Researcher: The target is a toxin from Xenorhabdus, possibly just one domain of it.

Its sequence is: MTRLLTKLKVKVLIFILMTFSHFSHSISDKIELIDLIGLKLSQSNGVGTIEACRKWNLNTDDIYKIFKISNKYEYNPHREFDYAPCDMEGKVSLNGEIWNFYINGGGITILKKNNDTIYLGCNSKECDPFFLFPFDDTNL

The starting design, a helical minibinder of 73 residues, is: QRAEYEALIRRARRAVAKAPPDLPPAERARVDRFVRKMDRVIAKYRSGAEGESLREAFIWLQLRLNGLEQSLQ

Folding the sequences together gives this model.
Amino acid sequence: MTRLLTKLKVKVLIFILMTFSHFSHSISDKIELIDLIGLKLSQSNGVGTIEACRKWNLNTDDIYKIFKISNKYEYNPHREFDYAPCDMEGKVSLNGEIWNFYINGGGITILKKNNDTIYLGCNSKECDPFFLFPFDDTNL
Amino acid sequence: QRAEYEALIRRARRAVAKAPPDLPPAERARVDRFVRKMDRVIAKYRSGAEGESLREAFIWLQLRLNGLEQSLQ
């Protein structure tokens, strides 16, 4: 009886090891914030949405965390995320190369360098403190 | 003010009903999050809530609805 439970525990351990390998989706080994330009509002005209954007703030540690925990996408994942009429903009060095970043209040980050683009999306519970639209809303 | 809230609720329900049934899982999950937030705003409204707290809830619903409509056509 107990030997059957032991075999089940081994399979759970193998599953945990496989899920652990998904943690290696970091965009770079060396990330250095170069400049935090600040909040930019887009052309949305909602008074309440502009006010929410003005209260939205990210410090340096928040931005590093967002870069670390965001998933990389091979496309613009705009259909998977809410969109906010505001971005936090700045410059970051990724392994010695400078990129412009645009962190949208809805969880998408765009990194641009010349003709190159990297799309990031922050869609886990750990992202909720950083964005205007939390993924975990059980306590609304 | 009630007429505006009722119109926004109808618009939100129509957008959800137009979502394709075969969306990729991550897009379906985004629609499902919207539905949960919409239902909570509706429940707050139907409970007889009034004032600034309700107004803010509808402002946020409208923001999310604008984005959903754009992403779904």

Which part of the toxin forms the site?

Modeller: It combines helical residues, including T49, A52, R79 and E80, with loop residues from F81 to P85 and between L132 and L140. All the structures and outcomes here are computed predictions, with no experimental check.

Researcher: With the best design so far as the reference, what does E27T do in the binder's second helix?

Modeller: Predicted affinity falls. Threonine is shorter than glutamate, uncharged and less suited to a helix. Neither the start nor the mutant can be placed reliably on the target, though, so contacts offer no explanation.

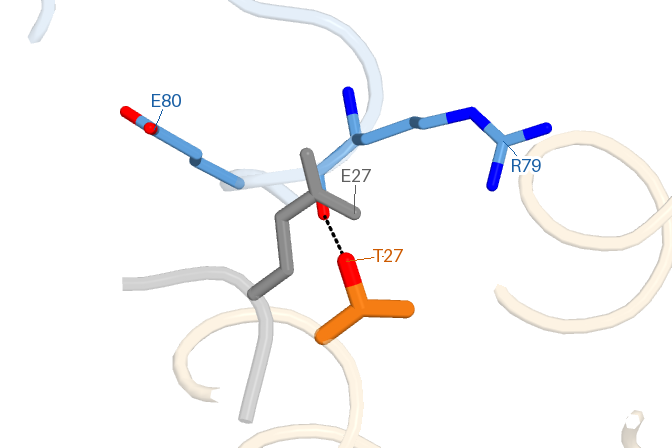
E27T with target R79 and E80, showing the old side chain in gray, the new one in orange and target residues in blue. These views use one predicted model apiece and draw its polar contacts as dashes; the text counts only contacts that most of the models share.

Researcher: What about R36G, further along that helix?

Modeller: It is expected to reduce affinity. The binding arrangement is uncertain before and after, but losing a positive charge or loosening the helix with glycine could be responsible.

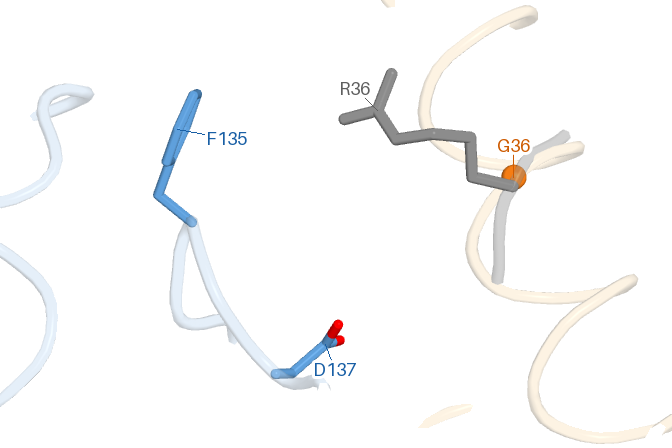
R36G with target F135 and D137.

Researcher: And R33K, a turn earlier?

Modeller: This mutant is predicted to bind more weakly, again without a dependable pose. The charge is retained, so arginine's longer reach or richer hydrogen bonding may matter.

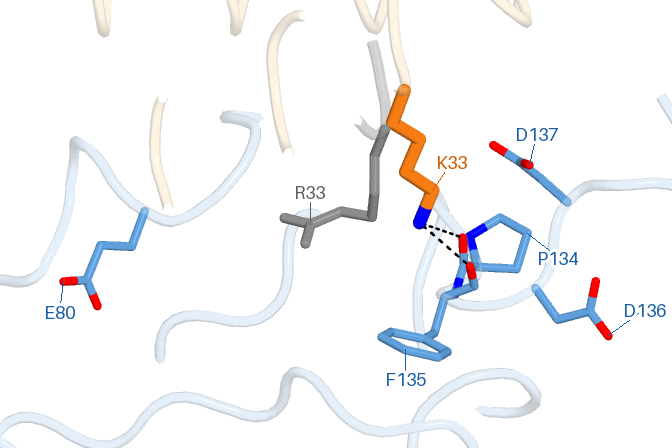
R33K with target E80 and P134 to D137.

Researcher: How does L63A fare in the third helix?

Modeller: The modelled interaction gets weaker. Alanine offers less hydrophobic surface, a plausible cost, although neither version is positioned clearly enough to identify a lost contact.

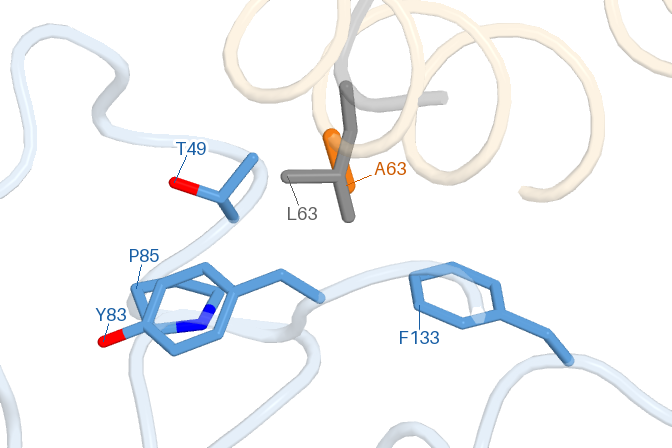
L63A with target T49, Y83, P85 and F133.

Researcher: What happens next door with R64E?

Modeller: That substitution is expected to hurt. Turning a positive charge negative may be unfavorable against a site with several acidic residues, but the placement remains unresolved.

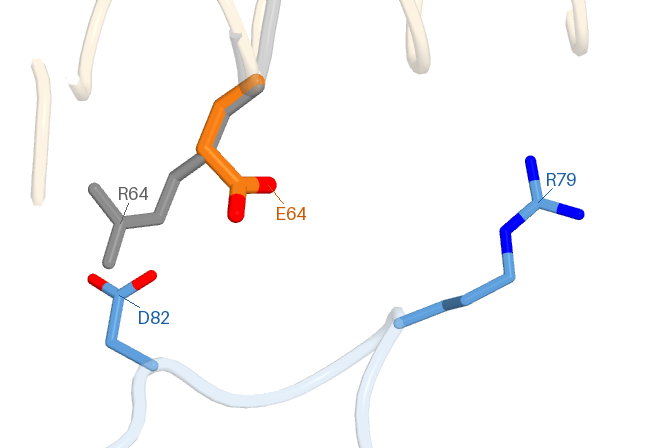
R64E with target R79 and D82, the old binder overlaid on the new pose.

Researcher: Back in the second helix, what does R30G do?

Modeller: It lowers predicted affinity. There are no trustworthy contacts to compare, and either the missing side chain or glycine's flexibility might account for it.

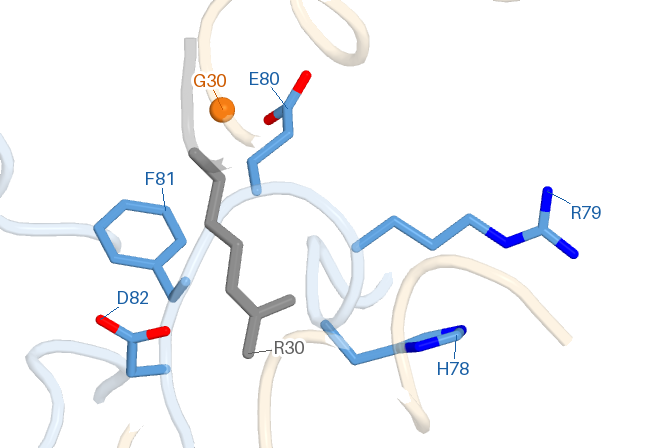
R30G with target H78 to D82.

Researcher: And R40Y in the same helix?

Modeller: Predicted affinity is essentially unchanged. An aromatic ring in place of the charged group leaves the pose just as uncertain, and the starting design remains the reference.

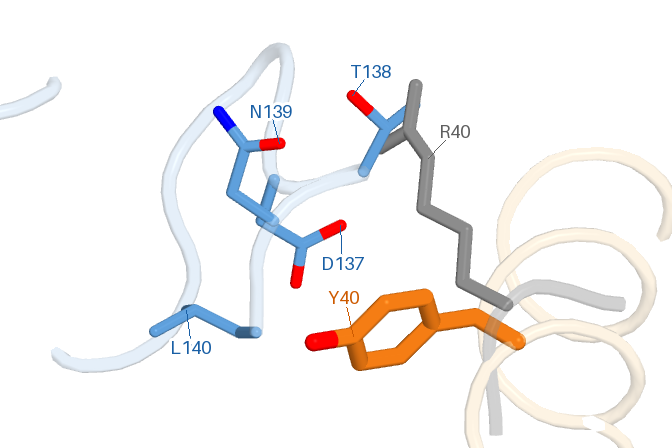
R40Y with target D137 to L140.

Researcher: What about Q70E, near the end of the third helix?

Modeller: Predicted affinity rises, and this mutant becomes the reference. The binder now adopts a well-defined pose, yet its E70 makes no consistent contact with the target. The new negative charge may act indirectly, perhaps within the binder, but the contacts don't explain the gain.

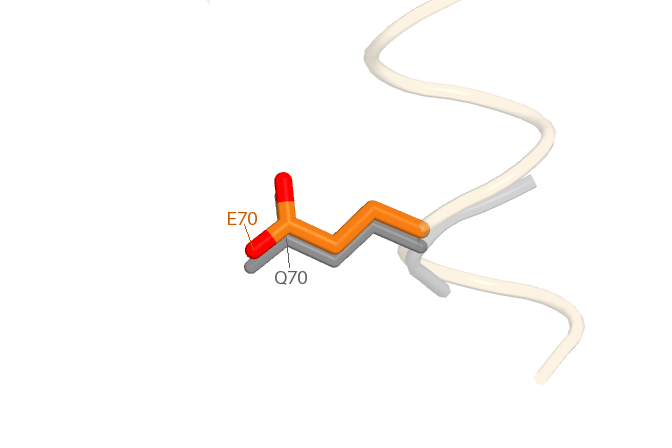
Q70E, with no target residue near enough to draw.

Researcher: With E70 in place, how does K37R compare in the second helix?

Modeller: The modelled interaction is about as strong, so the reference keeps lysine. That lysine rests against target D137 and hydrogen bonds to its backbone. Arginine instead forms salt bridges with target D82 and D137, bonds to the P134 backbone and touches L140. A longer list of contacts need not improve a design, possibly because charged groups must give up water to make them.

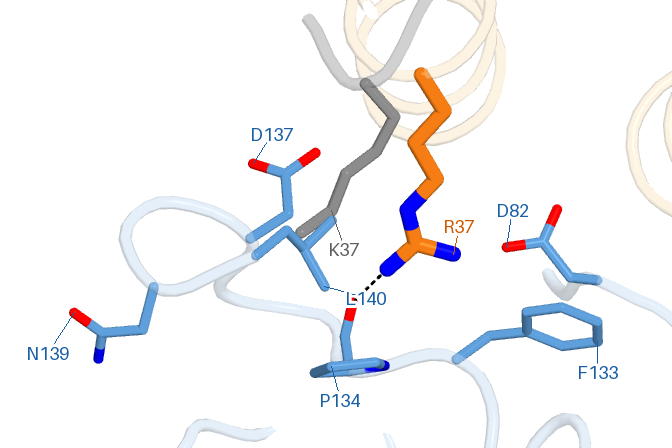
K37R with target residues including D82, P134, D137 and L140.

Researcher: What does R33F do on this background?

Modeller: Predicted affinity falls sharply. In the reference, binder R33 hydrogen bonds to the backbone of target E80 and lies against F135, whereas the mutant has no reliable placement. Phenylalanine cannot donate that bond. Since lysine also fares worse here, the position seems to need arginine's particular shape and bonding.

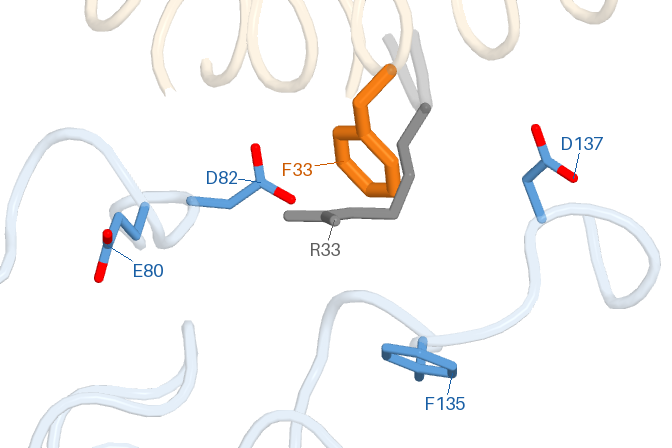
R33F with target E80, D82, F135 and D137.

Researcher: And R30K?

Modeller: It is predicted to bind much more weakly. Binder R30 hydrogen bonds to the target backbone at R79 and F81, sits against E80 and F81, and forms a salt bridge with D82. With lysine, the pose becomes uncertain. Arginine's broad guanidinium group can probably engage several partners at once in a way that neither lysine nor glycine can.

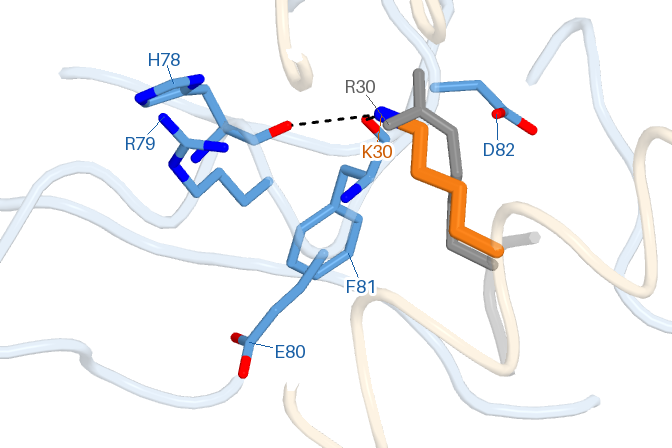
R30K with target H78 to D82.

Researcher: How about R36Y?

Modeller: This is expected to reduce affinity greatly. Binder R36 makes a salt bridge with target D137, which neutral tyrosine cannot reproduce, and the mutant no longer settles into a clear position. Together with the glycine result, that suggests the positive charge matters.

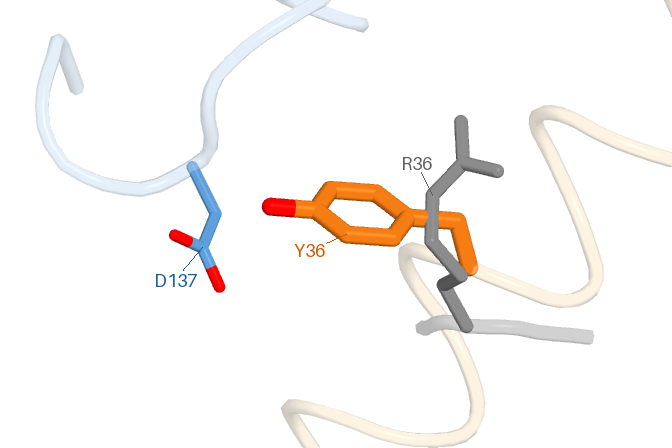
R36Y with target D137.

Researcher: In the third helix, what comes of L63G?

Modeller: The modelled interaction gets far weaker. Leucine nestles against target P85 and F133, while the glycine mutant cannot be confidently positioned. Both alanine and glycine presumably leave this hydrophobic patch poorly covered, and glycine may also destabilize the helix.

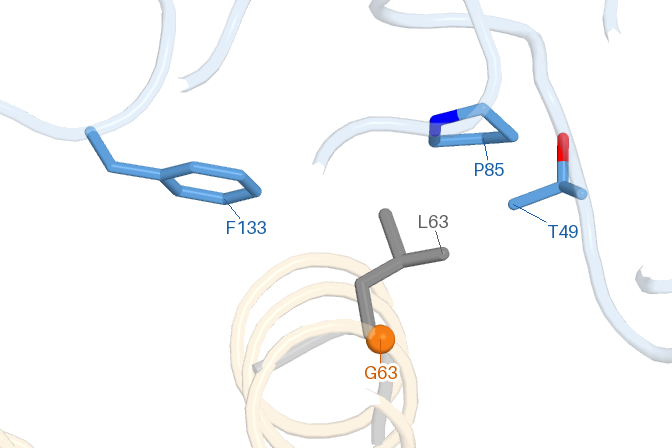
L63G with target T49, P85 and F133, the mutant overlaid on the earlier design's pose.

Researcher: What does K37F do in the second helix?

Modeller: It is expected to enhance affinity greatly, and F37 joins E70 in the reference. Lysine's backbone hydrogen bond and packing at target D137 give way to a ring lying against L140. Arginine reaches L140 too without a benefit, so the likely advantage lies in meeting that leucine with an uncharged, hydrophobic side chain.

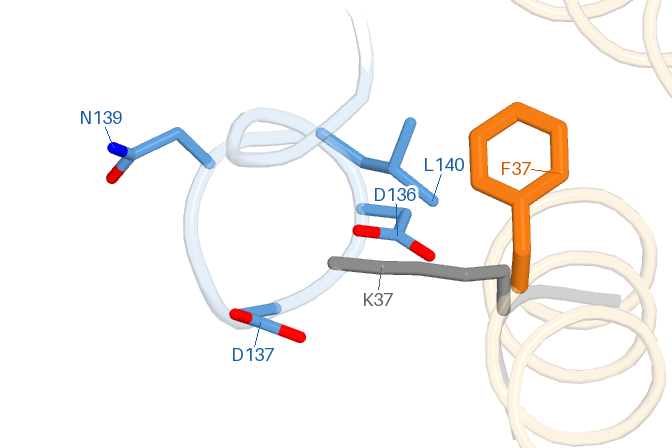
K37F with target D136, D137, N139 and L140.

Researcher: And W60F in the third helix?

Modeller: This mutant is predicted to bind much more tightly and becomes the reference. Both rings contact target A52, L132 and F133, so the partners alone don't explain the difference. The smaller phenylalanine may fit this hydrophobic surface more comfortably, and it has no polar ring nitrogen to accommodate.

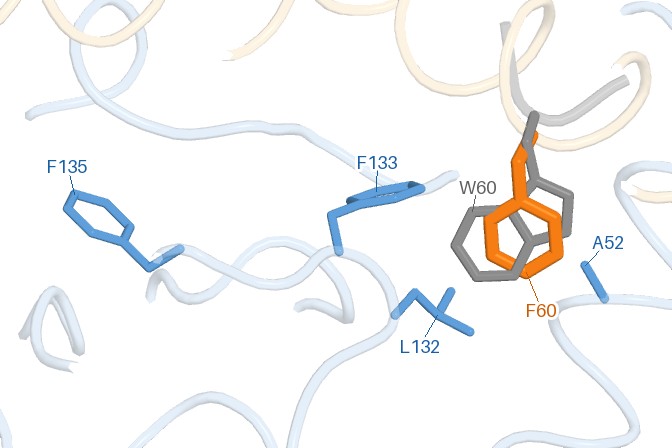
W60F with target A52, L132, F133 and F135.

Researcher: With F60 carried forward, how does R64N fare a turn away?

Modeller: Predicted affinity drops steeply. Binder R64 forms a salt bridge with target D82 and leans on F133. Asparagine instead hydrogen bonds to the Y83 backbone, and the binder shifts. Its F37 gains contact with target F135, and its R40 gains a salt bridge with target D137. Meanwhile, binder E27 loses its salt bridge to target R79, and binder R33 and L63 lose their packing against target F135 and T49, respectively. The gains apparently fail to cover the losses.

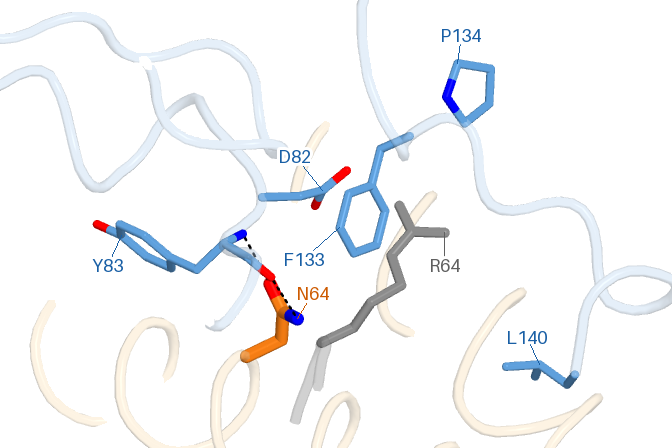
R64N with target D82, Y83, F133, P134 and L140.

Researcher: What about R64S?

Modeller: It is expected to hurt considerably. Serine still touches target F133, but a hydrogen bond replaces the salt bridge to D82. Binder R30 and R40 gain salt bridges with target D82 and D137, respectively, while binder E52 comes close to the like charge of target E51. Glutamate, asparagine and serine all fare worse than arginine, suggesting that position 64 needs a long, positive side chain.

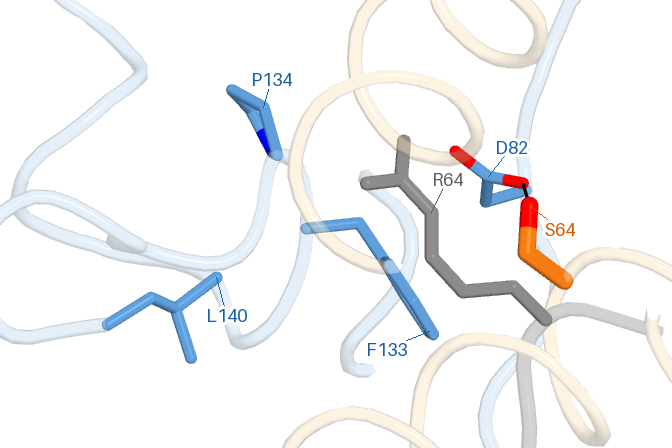
R64S with target D82, F133, P134 and L140.

Researcher: Which design ranks highest overall?

Modeller: The one carrying Q70E, K37F and W60F. It has a confidently modelled interface and is predicted to bind far more tightly than the start.

Its sequence is: QRAEYEALIRRARRAVAKAPPDLPPAERARVDRFVRFMDRVIAKYRSGAEGESLREAFIFLQLRLNGLEESLQ

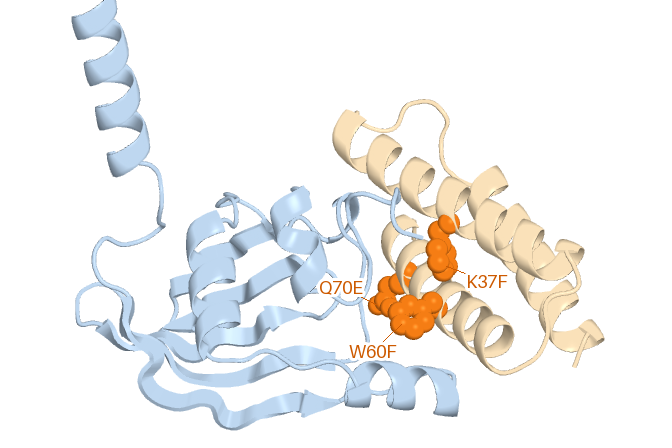
The whole final complex, with the target pale blue, the binder pale orange and the side chains changed by K37F, W60F and Q70E as orange spheres.

Researcher: What does this target want from a binder, then?

Modeller: The predictions favor hydrophobic packing supported by arginines, spread over the binder's second and third helices. Phenylalanine is preferred at position 60, against target A52, L132 and F133, and at 37, against target L140. Leucine at 63 covers target T49, P85 and F133.

Arginine is favored at 30 and 33, where it bonds to the target backbone at F81 and E80, and at 36 and 64, where it pairs with target D137 and D82. Binder E27 complements target R79, and binder R55 pairs with target E51, although no mutant tests position 55. Glutamate is favored at 70 despite having no steady target partner.

The predictions argue against exchanging R30 or R33 for lysine, removing the positive charge at 30, 33, 36 or 64, putting threonine at 27, shrinking L63, or using the bulkier tryptophan at 60. At 37, they favor a hydrophobic ring over a positive side chain, even one that adds salt bridges.